Interviewer: What is the target, and where is the site?

Designer: It is FlbT, a flagellar biosynthesis repressor from an unclassified Devosia. The site spans a helical surface and a loop near the C-terminus.

Interviewer: The target sequence is: MSLKLTLKPGESVLIGDTRVEIVSRGSSTLLISGSVPVLRGEFAVDADTAQDTPSQLRLVLQKMYLDANVATHHDAYFQVVGDMLAEYPNSVPFITEINRCLMTGDVYRAIKIAKEYLADMNAPADKWMLSGPEPKLAPQRTNAA

The starting minibinder, 91 residues long, is: DISELIEEFIEALEEGDRENLREAYERLYEALVKELEKIEKSEGMSEEEKSRRKFFFYFILYLIPTYLRTGGSEEIARLIVRFLRELIELL

Backbone model:
């Protein structure tokens, strides 16, 4: 299995527990072969700066993905989900979709949802979310029973 | 029967008495933990199916205390009922 990535200067990619950063002045193309999970740096969260609840959720999902093991992180995940729902009730539709992604093994999609819809919730959401187009990955299952 | 405990919990949730709800939750909690143990020990269930079932049980186990902690958010209550009913169908 091979993955081809083009990275700009300063961009990085996570490969398992290893971070690879481009330090050349121009863009570089990497060919990554193997079975270890690969996460582009734009979707990654730094554990040292993950202080708020949305960042903690992203960090747990990232660990699930990079470890290729959802079950090991269940307790941490559901504790932070409880905090998310308590602090941000408007996160319910997105948390619901993240749960469904994890149940089907699509952890990468769960990471994308958390980054695109939840990452800035402790900032005024209307301020940050209104400055760009509506995300295409909005999970709208409000009438599902 | 966990389905009966789920229905008792849903009824208690709709009635709004927090002590009655807490008692119904404690009974349901014990049943959910036992079902999780059965899932973990299952030899006929794929790892994907185990993960799917465990997420329903863990989500419920953490979501109900969150409802109580937030003073009874109606959005969280609807989510709880939705997932409890999905759990009945899964069992």
């Amino acid at each position: 299995m091979s993955l081809k990535l083009t990275l700009k200067p300063g961009e990085s990619v996570l490969i398992g527990d290893t971070r690879v950063e481009i330090v050349s002045r121009g863009s570089s193309t990497l060919l990554i072969s193997g079975s270890v999970p690969v996460l582009r740096g734009e979707f990654a969260v730094d554990a040292d700066t993950a202080q708020d609840t949305p960042s903690q959720l992203r960090l747990v999902l990232q660990k699930m993905y990079l470890d290729a093991n959802v079950a090991t992180h269940h307790d941490a995940y559901f504790q932070v989900v409880g905090d998310m729902l308590a602090e941000y009730p408007n996160s319910v539709p997105f948390i619901t979709e993240i749960n469904r992604c994890l149940m089907t093994g699509d952890v990468y999609r769960a990471i994308k949802i958390a980054k695109e819809y939840l990452a800035d919730m402790n900032a005024p959401a209307d301020k940050w979310m209104l400055s760009g187009p509506e995300p295409k990955l909005a999970p709208q299952r409000t009438n599902a029973a | 029967d966990i389905s009966e405990l789920i229905e008792e919990f849903i009824e208690a949730l709709e009635e709004g008495d927090r002590e009655n709800l807490r008692e119904a939750y404690e009974r349901l909690y014990e049943a959910l933990v036992k079902e999780l143990e059965k899932i973990e020990k299952s030899e006929g269930m794929s790892e994907e199916e185990k993960s799917r079932r465990k997420f329903f049980f863990y989500f419920i186990l953490y979501l109900i205390p969150t409802y109580l902690r937030t003073g009874g958010s109606e959005e969280i209550a609807r989510l709880i009922v939705r997932f409890l009913r999905e759990l009945i169908e899964l069992l």

What decides each outcome?

Designer: Structures and outcomes alike are computed, with no laboratory measurement behind them.

Interviewer: Imagine the starting design with only F55V, in helix 3. How does its affinity compare?

Designer: Predicted affinity is lower. Valine offers less nonpolar surface and suits helices less well, but neither version has a reliable pose, so contacts cannot explain the result.

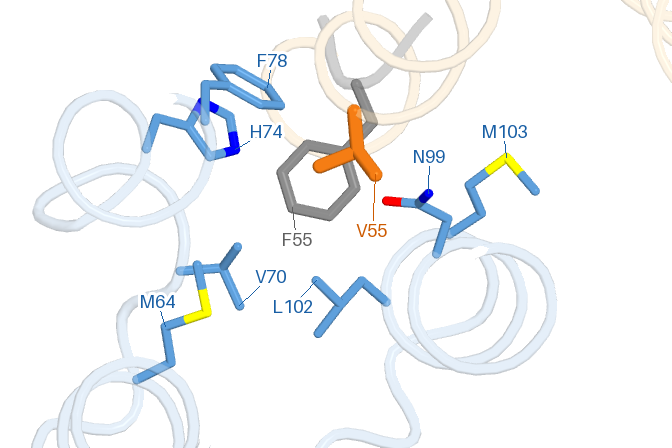
F55V, old side chain gray and new orange, with target residues in blue, including His74, Phe78 and Leu102. These views use one predicted model apiece and draw its polar contacts as dashes; a bond that most other predictions lack is treated as absent in the text.

Interviewer: In what direction, if any, does F59V, one turn along, move binding?

Designer: Downward, in the prediction. Losing the aromatic ring may matter, though the binder's placement is again uncertain.

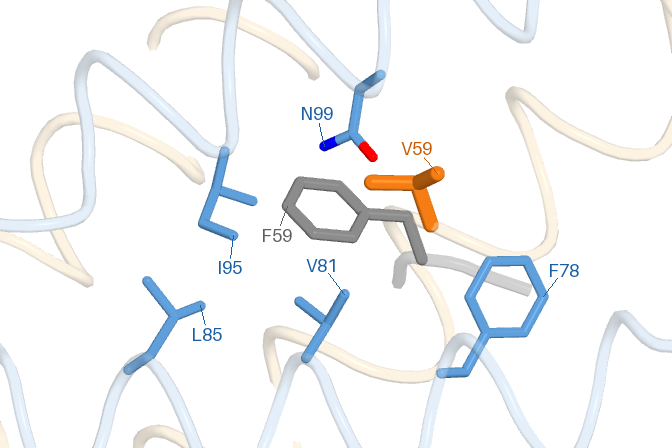
F59V with target Phe78, Val81, Leu85, Ile95 and Asn99.

Interviewer: How does E48W, earlier in helix 3, rank against the start?

Designer: Below it in predicted binding. A bulky ring replaces an acid, with no dependable contacts to interpret.

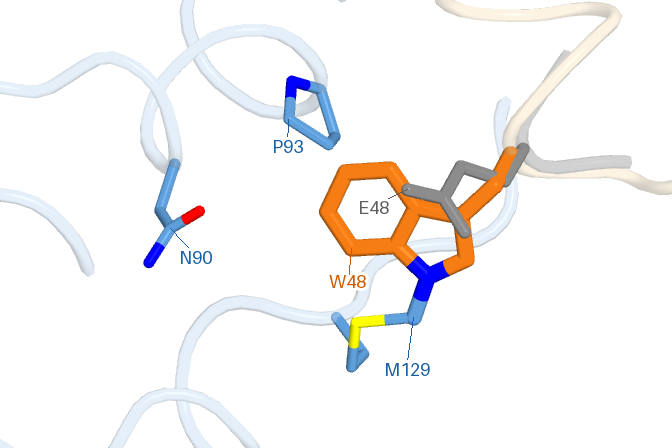
E48W, with the old binder overlaid on the new pose, near target Asn90, Pro93 and Met129.

Interviewer: What do E48Y and R52W together do to the interaction?

Designer: They are predicted to loosen it. Two charged helix 3 residues become aromatic, the pose stays unresolved, and their effects cannot be separated.

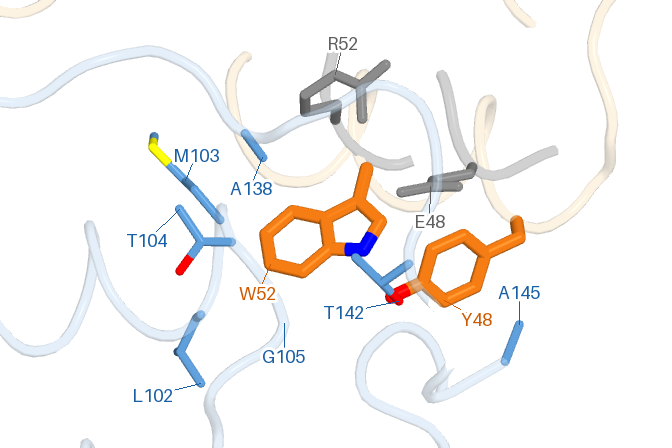
E48Y and R52W, with the old binder overlaid on the new pose, near target Met103, Ala138 and Thr142.

Interviewer: Does R53Y, in the same helix, strengthen the grip?

Designer: Yes, predicted binding rises greatly, and this candidate becomes the working design. The binder now has a credible pose, yet its Tyr53 makes no consistent target contact, so direct contacts do not explain the gain.

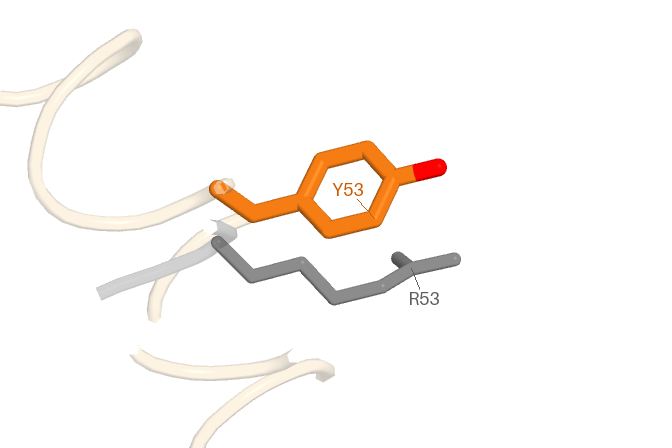
R53Y, with no target residue close enough to draw.

Interviewer: Suppose the working design differs only by E86I, in helix 4. How does affinity compare?

Designer: It is predicted to be far lower. Binder Glu86 forms a salt bridge with target Arg100, which isoleucine only grazes. Losing that charge pair probably hurts. The pose also shifts, and binder Leu79 and Leu87 lose packing contacts.

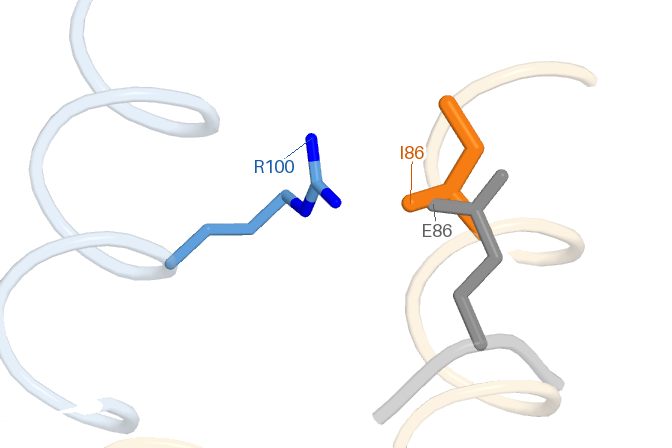
E86I with target Arg100.

Interviewer: Which way, if any, does R82Y, also in helix 4, move binding?

Designer: Sharply downward, as modelled. Binder Arg82 only brushes target Pro135, yet with tyrosine no reliable pose remains. That faint contact hardly explains the drop.

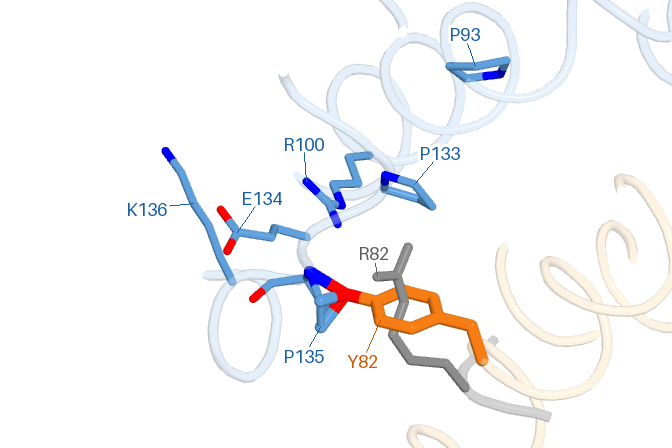
R82Y with target residues including Arg100, Glu134 and Pro135.

Interviewer: Where does E86F rank against the working design?

Designer: Far below it in predicted binding. The pose becomes uncertain, and phenylalanine, like isoleucine, cannot supply the salt bridge to target Arg100.

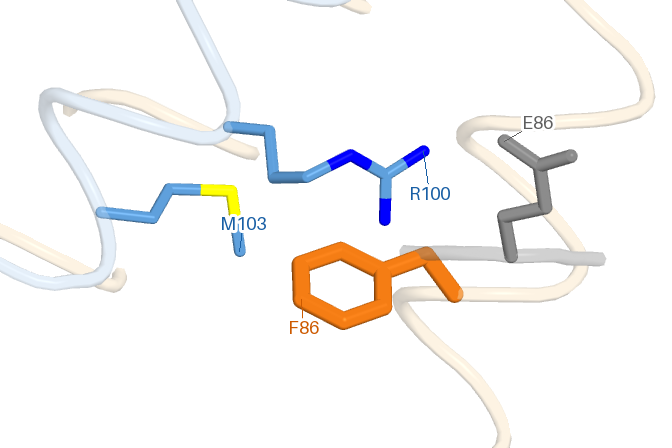
E86F, overlaid on the earlier pose, with target Arg100 and Met103.

Interviewer: What does Y62T, in helix 3, do to the interaction?

Designer: It tightens the modelled interaction and is carried forward. Tyrosine lies against target Phe78 and Gly82, whereas threonine meets Val81. The smaller side chain may let the binder resettle: some packing is lost, but its Tyr53 reaches target Pro139, and its Phe56 reaches Leu137 and Ala138.

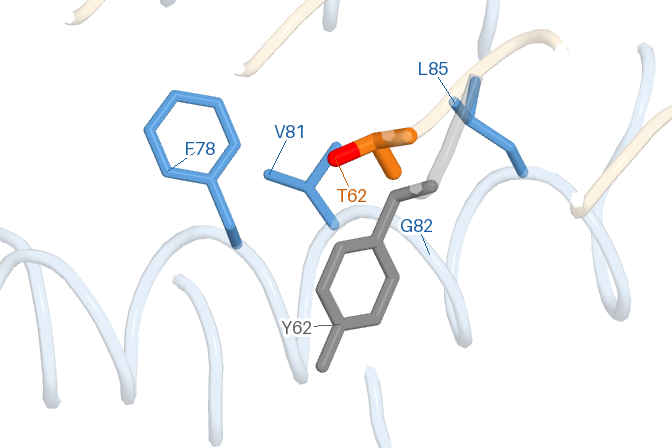
Y62T with target Phe78, Val81, Gly82 and Leu85.

Interviewer: Does E75M, in helix 4, strengthen the grip?

Designer: No, the predicted grip is much weaker. Glutamate skims target Pro89, Val92 and Pro93, while methionine rests on Pro93. Other contacts appear, but binder Phe56, Thr62 and Thr66 each lose one, so the new packing may come at helix 3's expense.

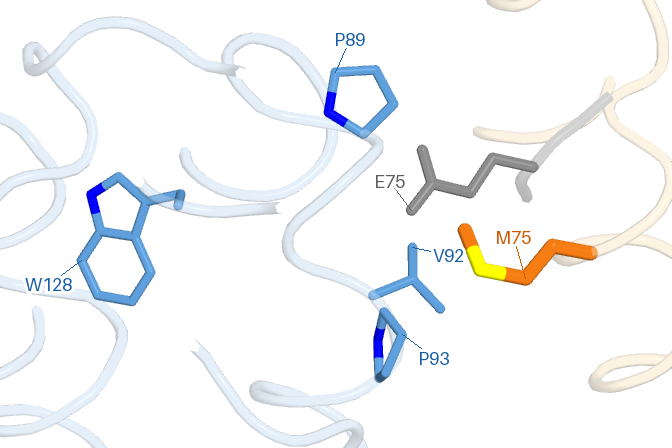
E75M with target Pro89, Val92, Pro93 and Trp128.

Interviewer: Imagine E86M together with L91F, at the binder's end. How does affinity compare?

Designer: Computed affinity is far lower. In the current pose, binder Glu86 hydrogen-bonds to the backbone of target Leu137 and Ala138, and binder Leu91 just reaches target Arg141. The candidate has no trustworthy pose. Methionine cannot replace those bonds, though either mutation could be responsible.

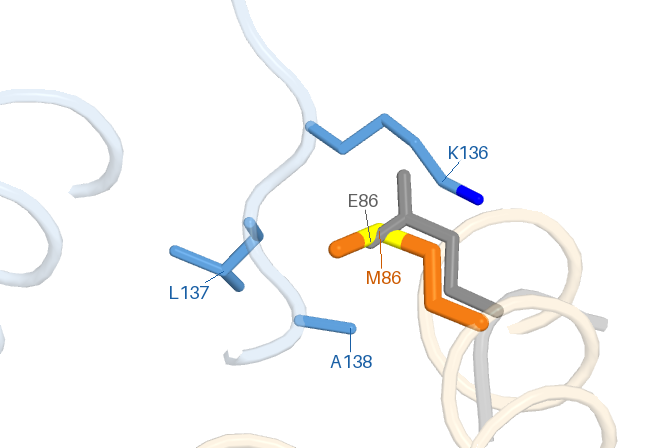
E86M, overlaid on the earlier pose, with target Lys136, Leu137 and Ala138.

Interviewer: In what direction, if any, does E75L move binding?

Designer: Steeply downward, in the prediction. Like methionine, leucine turns a glancing contact with target Pro93 into packing. The pose shifts, and binder Tyr53 and Phe56 leave target Pro139. A nonpolar residue here seems to favor a poorer seating.

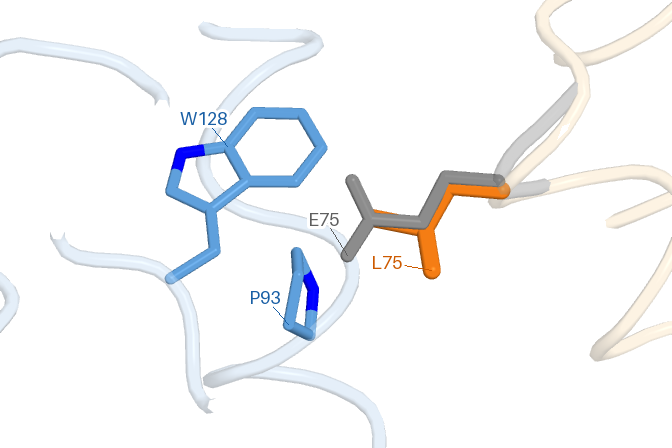
E75L, with the old binder overlaid on the new pose, near target Pro93 and Trp128.

Interviewer: How does a candidate with R69L, in helix 3, and E75K rank?

Designer: Far below the working design in predicted binding. Leucine cannot make arginine's hydrogen bond to the backbone of target Gly82, and lysine reverses the charge near target Pro93. The pose is unresolved, and neither mutation can be singled out.

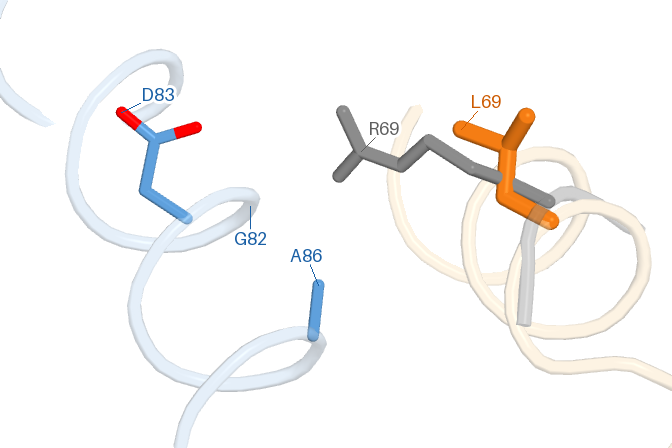
R69L, overlaid on the earlier pose, with target Gly82, Asp83 and Ala86.

Interviewer: What do K54Y and F55L, neighbors in helix 3, do to the interaction?

Designer: They are predicted to tighten it, and both join the working design. Binder Lys54 scarcely meets target His74, whereas tyrosine lies against His74 and Phe78 and hydrogen-bonds to Asp75. Binder Leu55 keeps most of phenylalanine's target partners, including Tyr77, Phe78, Leu102 and Met103. The tyrosine contacts are suggestive, but the gain belongs to the pair.

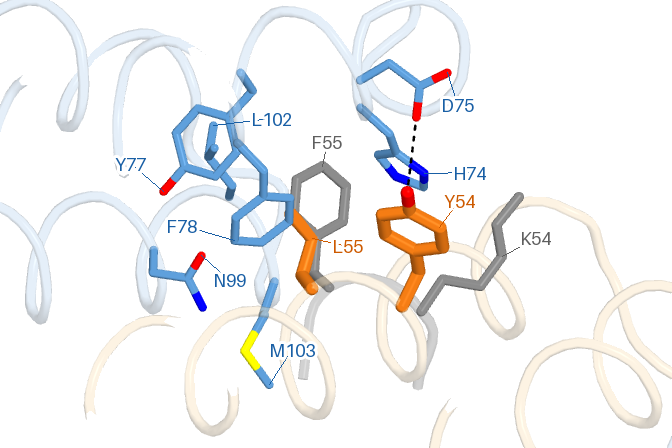
K54Y and F55L with target residues including His74, Asp75, Phe78 and Leu102.

Interviewer: Do Y58R, in helix 3, and E86L strengthen the grip?

Designer: No, they weaken the predicted grip. Arginine keeps tyrosine's contact with target Phe78 and adds a salt bridge to Asp75. Leucine touches target Leu137 but gives up glutamate's hydrogen bonds to the loop backbone. This candidate alone cannot separate the two effects.

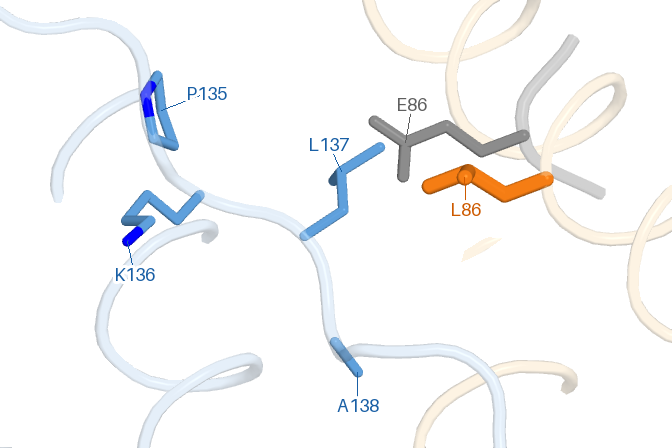
E86L with target Pro135, Lys136, Leu137 and Ala138.

Interviewer: Imagine Y58R alone. How does affinity compare?

Designer: Predicted affinity is roughly unchanged, so the working design keeps Tyr58. Arginine again pairs with target Asp75, but binder Tyr54 loses its hold on Asp75 and Phe78, perhaps an even trade. That points to E86L as the liability in the previous candidate.

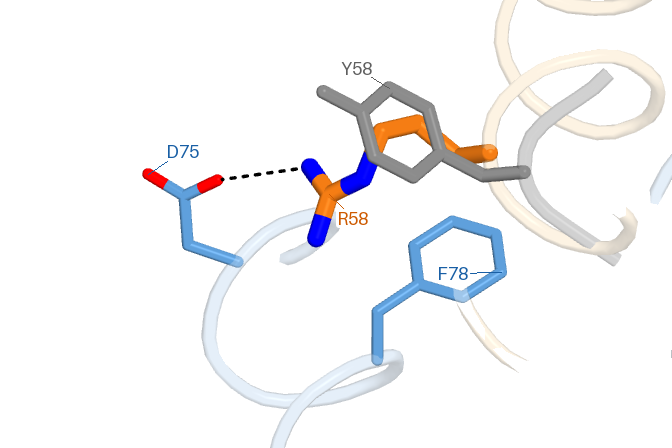
Y58R with target Asp75 and Phe78.

Interviewer: Which way, if any, does T70I, late in helix 3, move binding?

Designer: Far downward, as computed. Both side chains rest on target Pro89, but the bulkier isoleucine comes with a shifted pose. Binder Tyr54 loses target Asp75 and Phe78, and binder Arg82 approaches target Arg100, where the like charges probably repel.

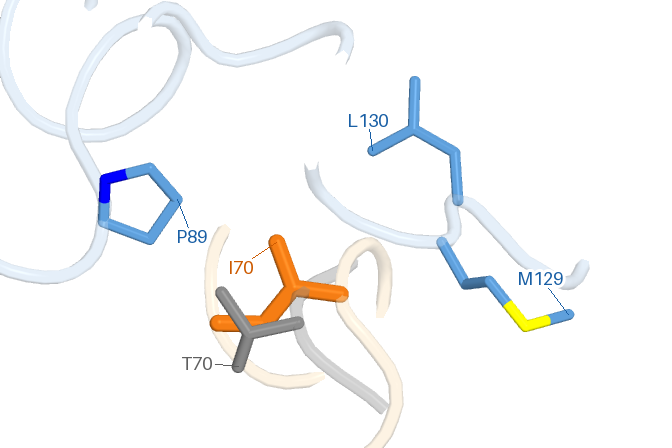
T70I, with the old binder overlaid on the new pose, near target Pro89, Met129 and Leu130.

Interviewer: Which design is best overall?

Designer: The one carrying R53Y, K54Y, F55L and Y62T. Its predicted binding is far better than the start's, and its interface is confidently modelled.

Its sequence is: DISELIEEFIEALEEGDRENLREAYERLYEALVKELEKIEKSEGMSEEEKSRYYLFFYFILTLIPTYLRTGGSEEIARLIVRFLRELIELL

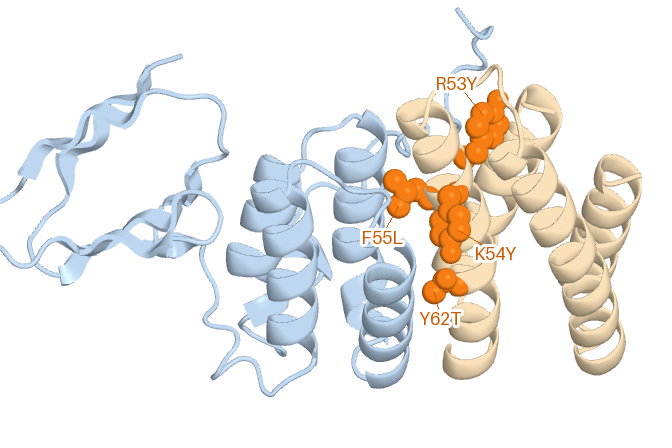
The final complex, target pale blue and binder pale orange, with the mutated side chains as orange spheres.

Interviewer: What does this target want from a binder?

Designer: The predictions favor a nonpolar and aromatic face on helix 3. Binder Leu55 and Phe59 sit against the target helices around Phe78 and Asn99, and binder Tyr54 adds a ring that also hydrogen-bonds to target Asp75. The binder's Tyr53 and Phe56 cover the target loop around Pro139. Binder position 62 does better with threonine than tyrosine, while 58 accepts tyrosine or arginine.

On helix 4, they favor keeping the binder's charged residues: Glu86 for the target's loop backbone, Arg82, which finally pairs with target Glu134, and Glu75 despite its sparse contacts. They disfavor nonpolar replacements at binder positions 75 and 86, tyrosine at 82 and isoleucine at 70. Judging from the starting design, they also disfavor valine at 55 or 59 and tryptophan at 48.